Substitutions in a nanobody designed against the Lon protease N-terminal domain

A glutamate on a helix, hydrogen-bonded by two binder tyrosines, marked the site occupied by a designed nanobody on the N-terminal domain of Lon protease from Fervidobacterium nodosum. All structures and binding effects described here were computed, and none was measured.

Target sequence: LPAIAMRSNMVIFPNTVVPFYVGREISLMALEEAMEKTNQIVFVVNQKDPAVETPTEKDLYKVGTIVRIIQVGKLPDETFKVLVEGIARAKWIKNVGEKFFKFEIEILRTRYGKSKRLIALMRMVKEELHKYVQYSRKIPPETLMLLEDVDNPDVFADIAASLCPGNIEEKQQLLEIVHPANRLERILDILARET

Starting nanobody: QLQLVESGGGLVQPGGSLRLSCEASGFNLSPFAVGWYRQAPGKQRELVAFIKKTGSAKYADSVKGRFTISRDNAKNTVYLQMNSLRPEDTAIYYCATIPTGAAEDPRDYYYWGKGTPVTVSS

Numbering is sequential along each chain and follows no antibody scheme. Residues belong to the nanobody unless assigned to the target. Each mutant was compared with its parent, the best design at that point.

The first mutant, with threonine in place of Gly26, valine in place of Phe32 and alanine in place of Glu104, was predicted to grip the target more firmly and became the parent. In CDR1, position 26 lost a backbone hydrogen bond to target Gln71, and position 32 moved from the target's Val17 and Leu83 to its Ile70. In CDR3, Ala104 stayed against target Met10 but lost the glutamate's bond to the target's Asn9 backbone. These contacts did not readily explain the gain.

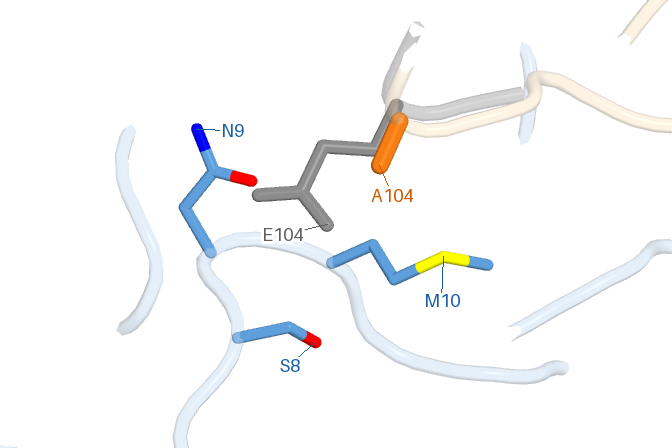
Alanine in place of Glu104 near target Asn9 and Met10, with the old side chain gray, the new one orange and target residues blue. Only one of the repeated predictions is pictured each time, with dashes for its possible hydrogen bonds; the text follows the consensus of the predictions, so the two can differ.

For leucine in place of Lys58, isoleucine in place of Ala102 and glycine in place of Tyr110, the computed verdict was a less stable complex. Each removed a polar link: respectively, a CDR2 salt bridge to target Glu148, a backbone hydrogen bond to target Ser162 and a hydrogen bond to target Glu142. The isoleucine's added packing apparently could not compensate.

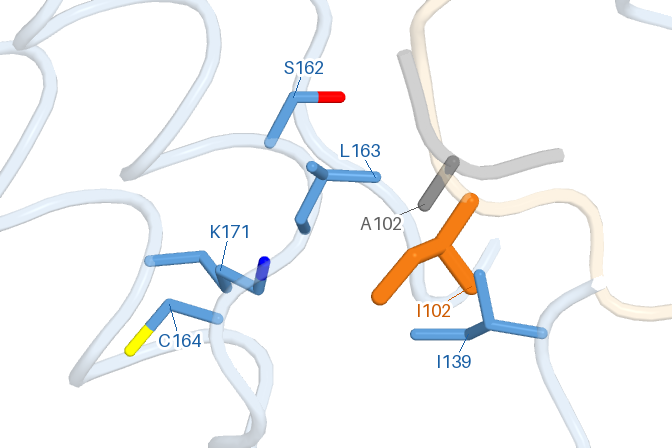
Isoleucine in place of Ala102, near target Ile139, Ser162 and Leu163.

A mutant built with asparagine in place of Phe27, arginine in place of Lys52 and tryptophan in place of Tyr109 was modelled as neither stronger nor weaker, and was not kept. Position 27 lost its packing against target Ile70 and Gln71. This was perhaps offset by Arg52 pairing with target Asp149 and Trp109 reaching target Leu163.

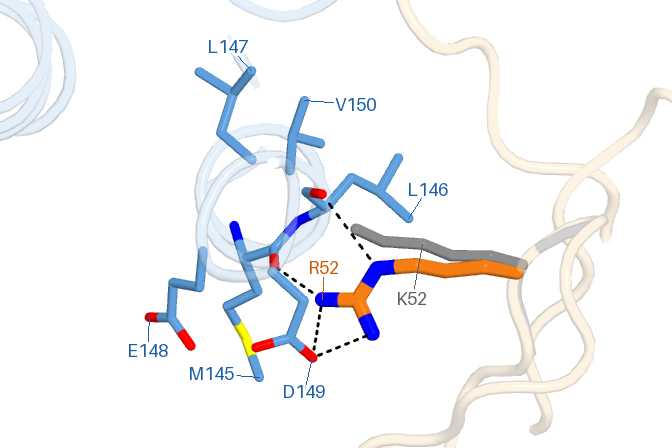
Arginine in place of Lys52, near target Met145, Leu146 and Asp149.

Taken together, asparagine in place of Lys58, tryptophan in place of Pro99 and glutamate in place of Ala102 appeared to disfavor predicted binding. Trp99 covered target Val17, Pro19 and Leu83, while Glu102 bonded to target Tyr132 and Ser162. Losing the salt bridge to target Glu148, or placing a charge near nonpolar surface, may have outweighed these contacts.

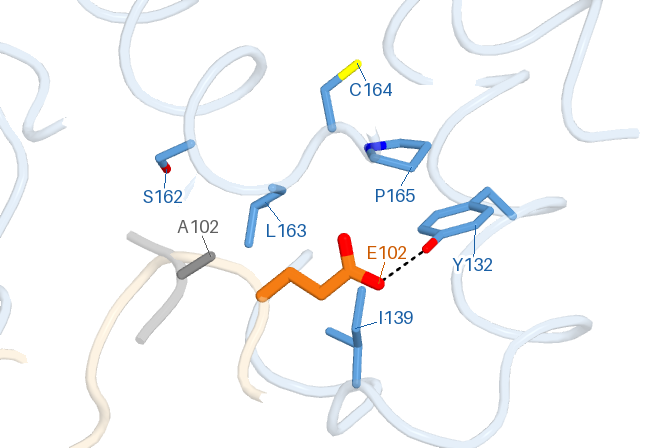
Glutamate in place of Ala102, near target Tyr132 and Ser162.

Against the parent, a mutant with threonine in place of Asn28, proline in place of Ala102 and asparagine in place of Tyr109 lost on predicted affinity. Position 28 still only grazed target Ile70. Proline, which lacks a backbone NH, gave up the bond to target Ser162, and Asn109 did not replace the aromatic ring's contact with target Ile139 and Pro140.

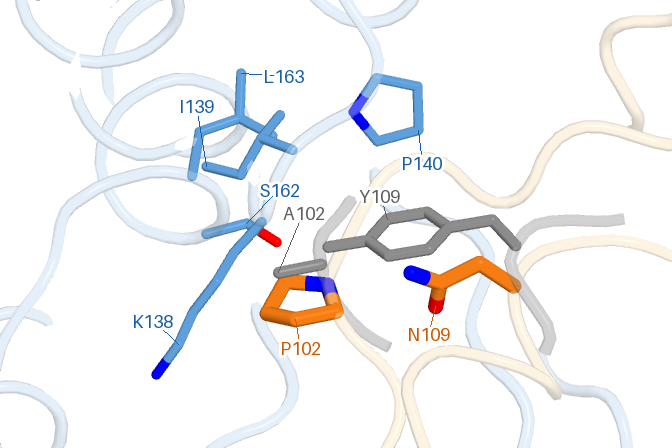
Proline in place of Ala102 and asparagine in place of Tyr109, near target Ile139, Pro140 and Ser162.

Glycine in place of Thr26 yielded a binder expected to hold the target less firmly. The threonine had merely brushed target Gln71, so its value may have lain in restraining CDR1, which glycine would leave more flexible.

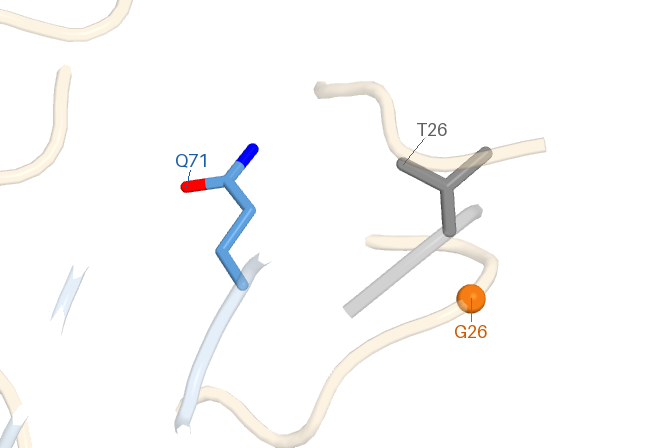
Glycine in place of Thr26, near target Gln71.

Glutamate in place of Pro106 was judged neutral for computed binding and was not retained. This CDR3 glutamate lay near target Arg137 and Lys138 but formed no steady salt bridge, despite the complementary charges.

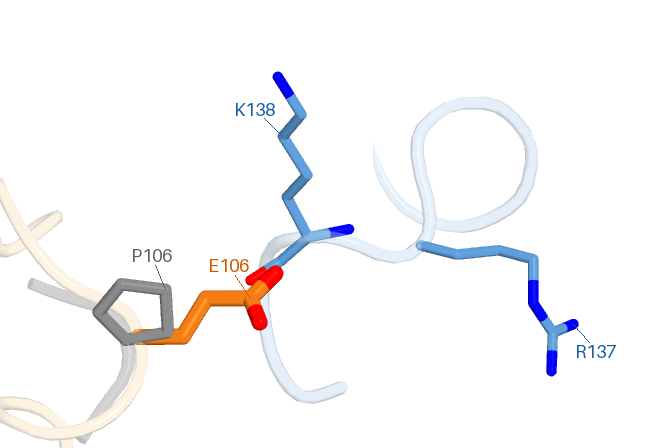
Glutamate in place of Pro106, near target Arg137 and Lys138.

Built from the same parent, the mutant with phenylalanine in place of Lys52 was predicted to bind about equally well and was set aside. The ring lay against target Met145, Leu146 and Asp149, seemingly an even trade for the lysine's hydrogen bond to the target's Leu146 backbone.

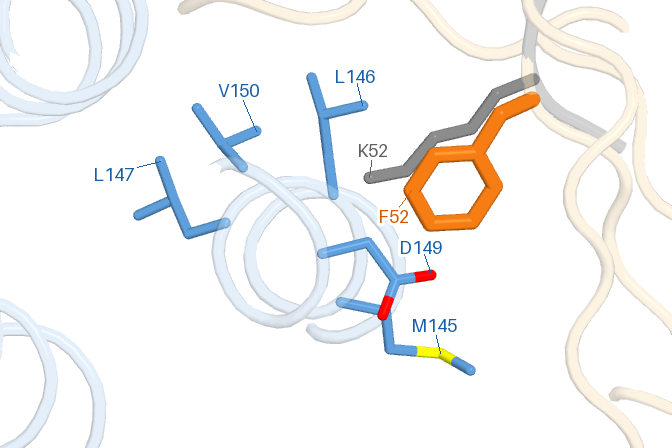
Phenylalanine in place of Lys52, near target Met145, Leu146 and Asp149.

As a set, tryptophan in place of Pro31, valine in place of Gly101 and methionine in place of Tyr109 appeared to weaken modelled binding. Trp31 reached target Arg68, and Val101 met target Met10 and Val18, but Met109 left the target's Ile139 and Pro140 for its Pro19. Ala102 also lost its bond to target Ser162, possibly because the neighboring valine displaced the loop.

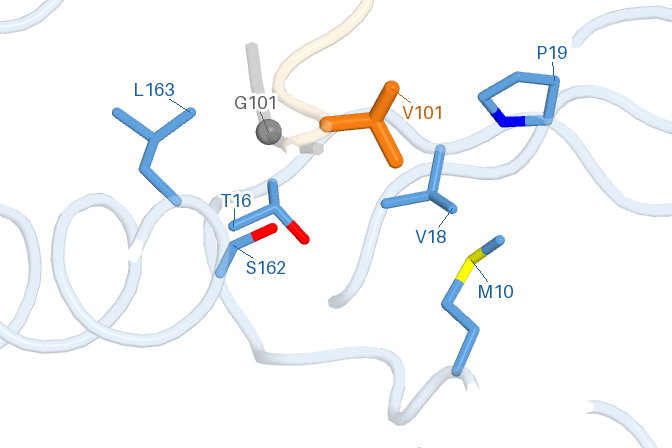
Valine in place of Gly101, near target Met10, Val18 and Ser162.

A mutant with phenylalanine in place of Leu29, methionine in place of Val34 and asparagine in place of Tyr109 won on predicted affinity and became the parent. Neither CDR1 residue steadily touched the target, so any effect of theirs was presumably indirect. Asn109 retained contact with target Pro140, while Pro99 gained packing there and a backbone hydrogen bond to target Thr143. Asn109 had also appeared in a losing mutant, and no single substitution could be credited.

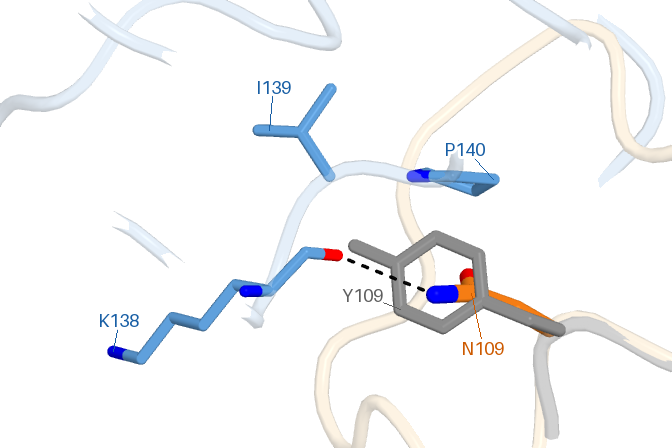
Asparagine in place of Tyr109, near target Ile139 and Pro140.

Tyrosine in place of Phe29, leucine in place of Ala104 and arginine in place of Tyr111 gave a looser predicted grip than the new parent. Tyr29 reached target Ile70 as Pro31 and Val32 withdrew from it, and position 104 moved from the target's Met10 to its Asn9. Arg111 lost the tyrosine's packing against target Lys81 and Leu83, perhaps repelled by the lysine.

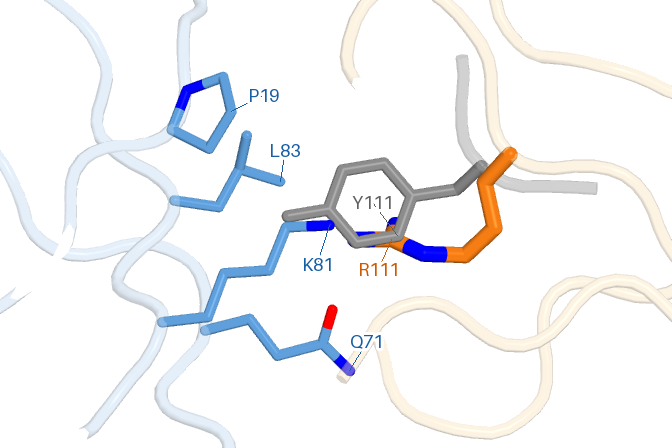
Arginine in place of Tyr111, near target Lys81 and Leu83.

For valine in place of Pro99, the computed verdict was neutral, and the parent stood. Position 99 lost its packing with target Pro140 and its bond to target Thr143, though new contacts by Lys52 and Asp108 may have compensated.

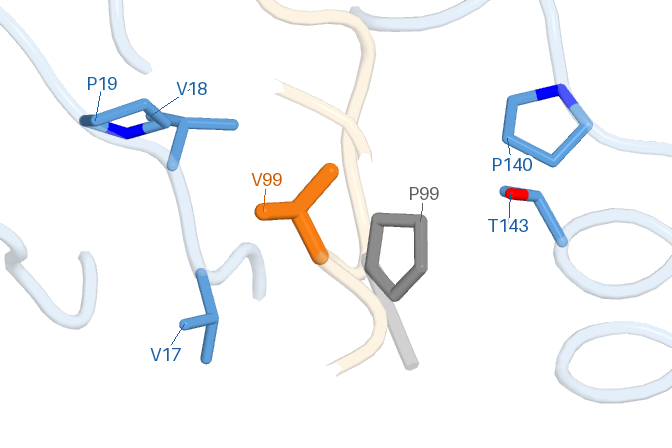
Valine in place of Pro99, near target Pro140 and Thr143.

The mutant built with glycine in place of Thr26, arginine in place of Lys53 and proline in place of Ala102 was predicted to be much the weaker binder. Gly26 made a backbone bond to target Gln71, and Arg53 preserved the salt bridge to target Glu85. Pro102, however, lost its hold on target Ser162 and Leu163, which may have compounded a more flexible CDR1.

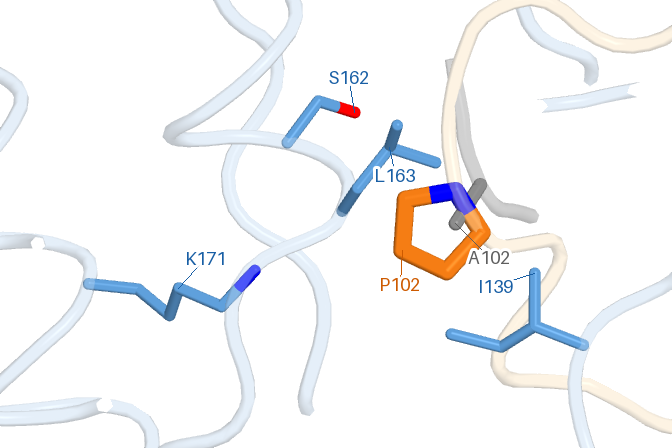
Proline in place of Ala102, near target Ser162 and Leu163.

Taken on its own, glycine in place of Thr26 appeared to disfavor predicted binding in this parent too. Both residues only skimmed target Gln71, again suggesting an effect on loop shape.

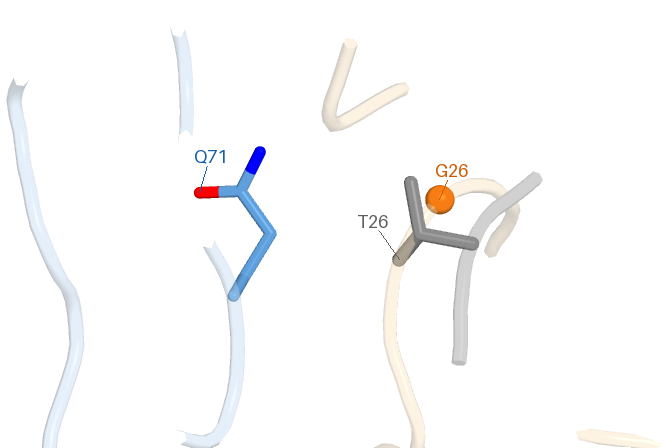
Glycine in place of Thr26, beside target Gln71.

Against the parent, isoleucine in place of Lys52 won on computed affinity and was carried forward. It gave up a salt bridge to target Asp149 but stayed against target Leu146, where a compact, branched hydrophobic side chain plausibly fitted better than a charged one. Elsewhere, Lys58 regained contact with target Met145, and Gln1 bonded to the target's Lys74 backbone.

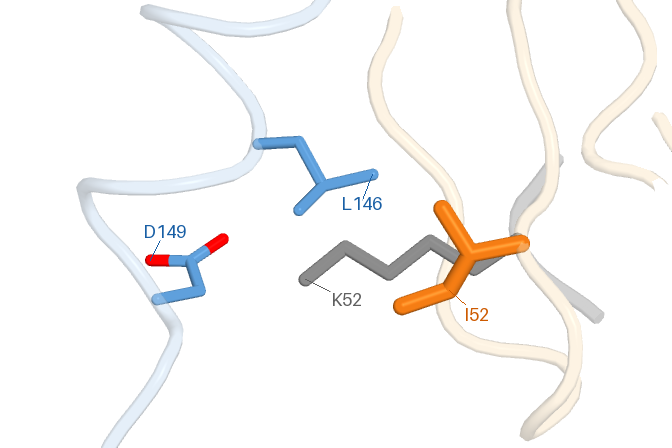
Isoleucine in place of Lys52, near target Leu146 and Asp149.

Tryptophan in place of Pro31, asparagine in place of Gly101 and glutamate in place of Asp108 yielded a binder predicted to grip far less firmly. The nanobody shifted on the target, with Trp31 missing target Glu85 and Asn101 resting against target Val18. Despite its unchanged charge, the longer Glu108 lost both the hydrogen bond to target Tyr21 and the salt bridge to target Lys81.

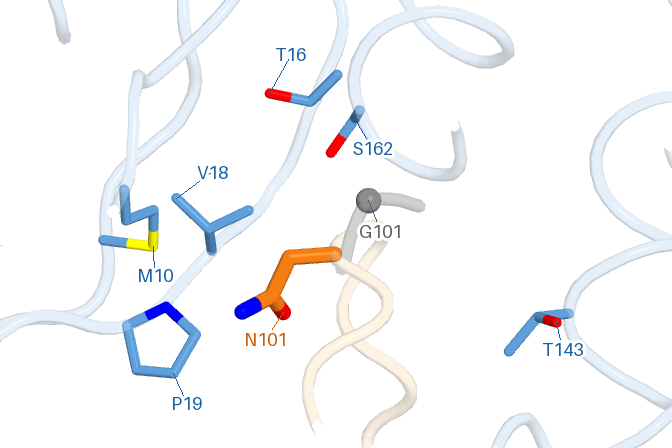
Asparagine in place of Gly101, near target Thr16, Val18 and Pro19.

For tyrosine in place of Phe27, asparagine in place of Pro31 and phenylalanine in place of Ala104, the computed verdict was strongly destabilizing. The pose moved again, and position 27 lost its packing among target Met35, Ile70 and Gln71, along with its backbone pairing to that isoleucine. The added hydroxyl may have suited this largely nonpolar niche poorly. Asn31 bonded to target Glu85, and Phe104 turned from the target's Met10 to its Ile139.

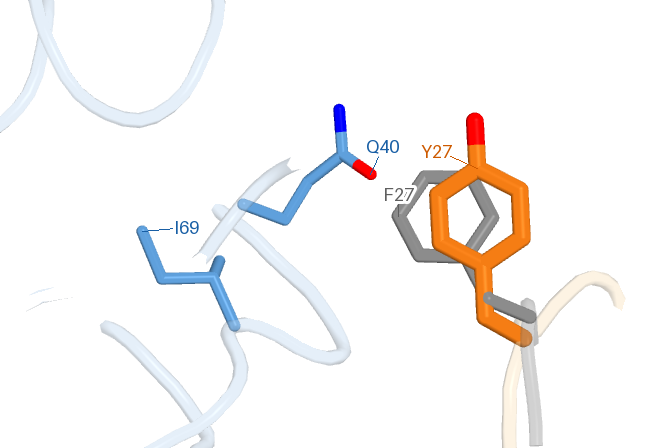
Tyrosine in place of Phe27, near target Gln40 and Ile69, with the old binder laid onto the new pose.

The best design overall was therefore the Ile52 mutant, which also carried Thr26, Phe29, Val32, Met34, Ala104 and Asn109. It was predicted to bind far better than the starting nanobody, with a confidently modelled interface.

Final nanobody: QLQLVESGGGLVQPGGSLRLSCEASTFNFSPVAMGWYRQAPGKQRELVAFIIKTGSAKYADSVKGRFTISRDNAKNTVYLQMNSLRPEDTAIYYCATIPTGAAADPRDNYYWGKGTPVTVSS

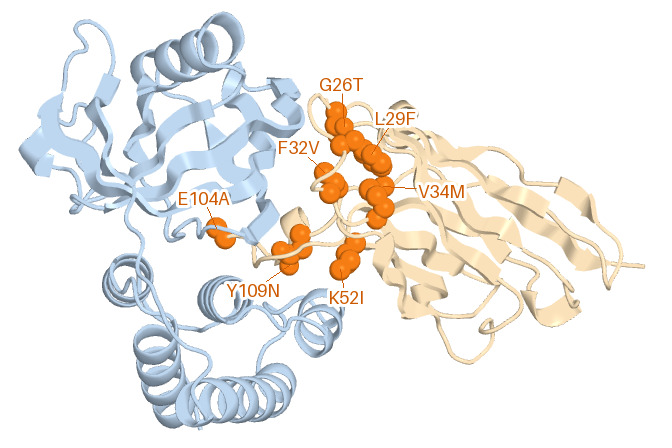
The final complex, with the target pale blue, the binder pale orange and side chains differing from the start as orange spheres.

The predictions most directly favored threonine over glycine at position 26, and isoleucine over lysine at position 52 against target Leu146. Positions 99 and 106 tolerated the single substitutions tried. Other preferences were inferred from contacts and combined substitutions. On the target's strands, the models favored aromatic packing by Phe27 at target Ile70 and by Tyr111 at target Lys81 and Leu83, a basic residue at 53 for target Glu85, and the short acid Asp108 for target Tyr21 and Lys81. On its helices, they favored Tyr37 and Tyr110 bonding to target Glu142, and small residues at 101 and 102 that let the backbone reach target Ser162. Larger side chains at 101 or 104, replacement of Pro31 or Ala102, and loss of the ring at 110 or 111 occurred only in mutants predicted to bind less well than their parents.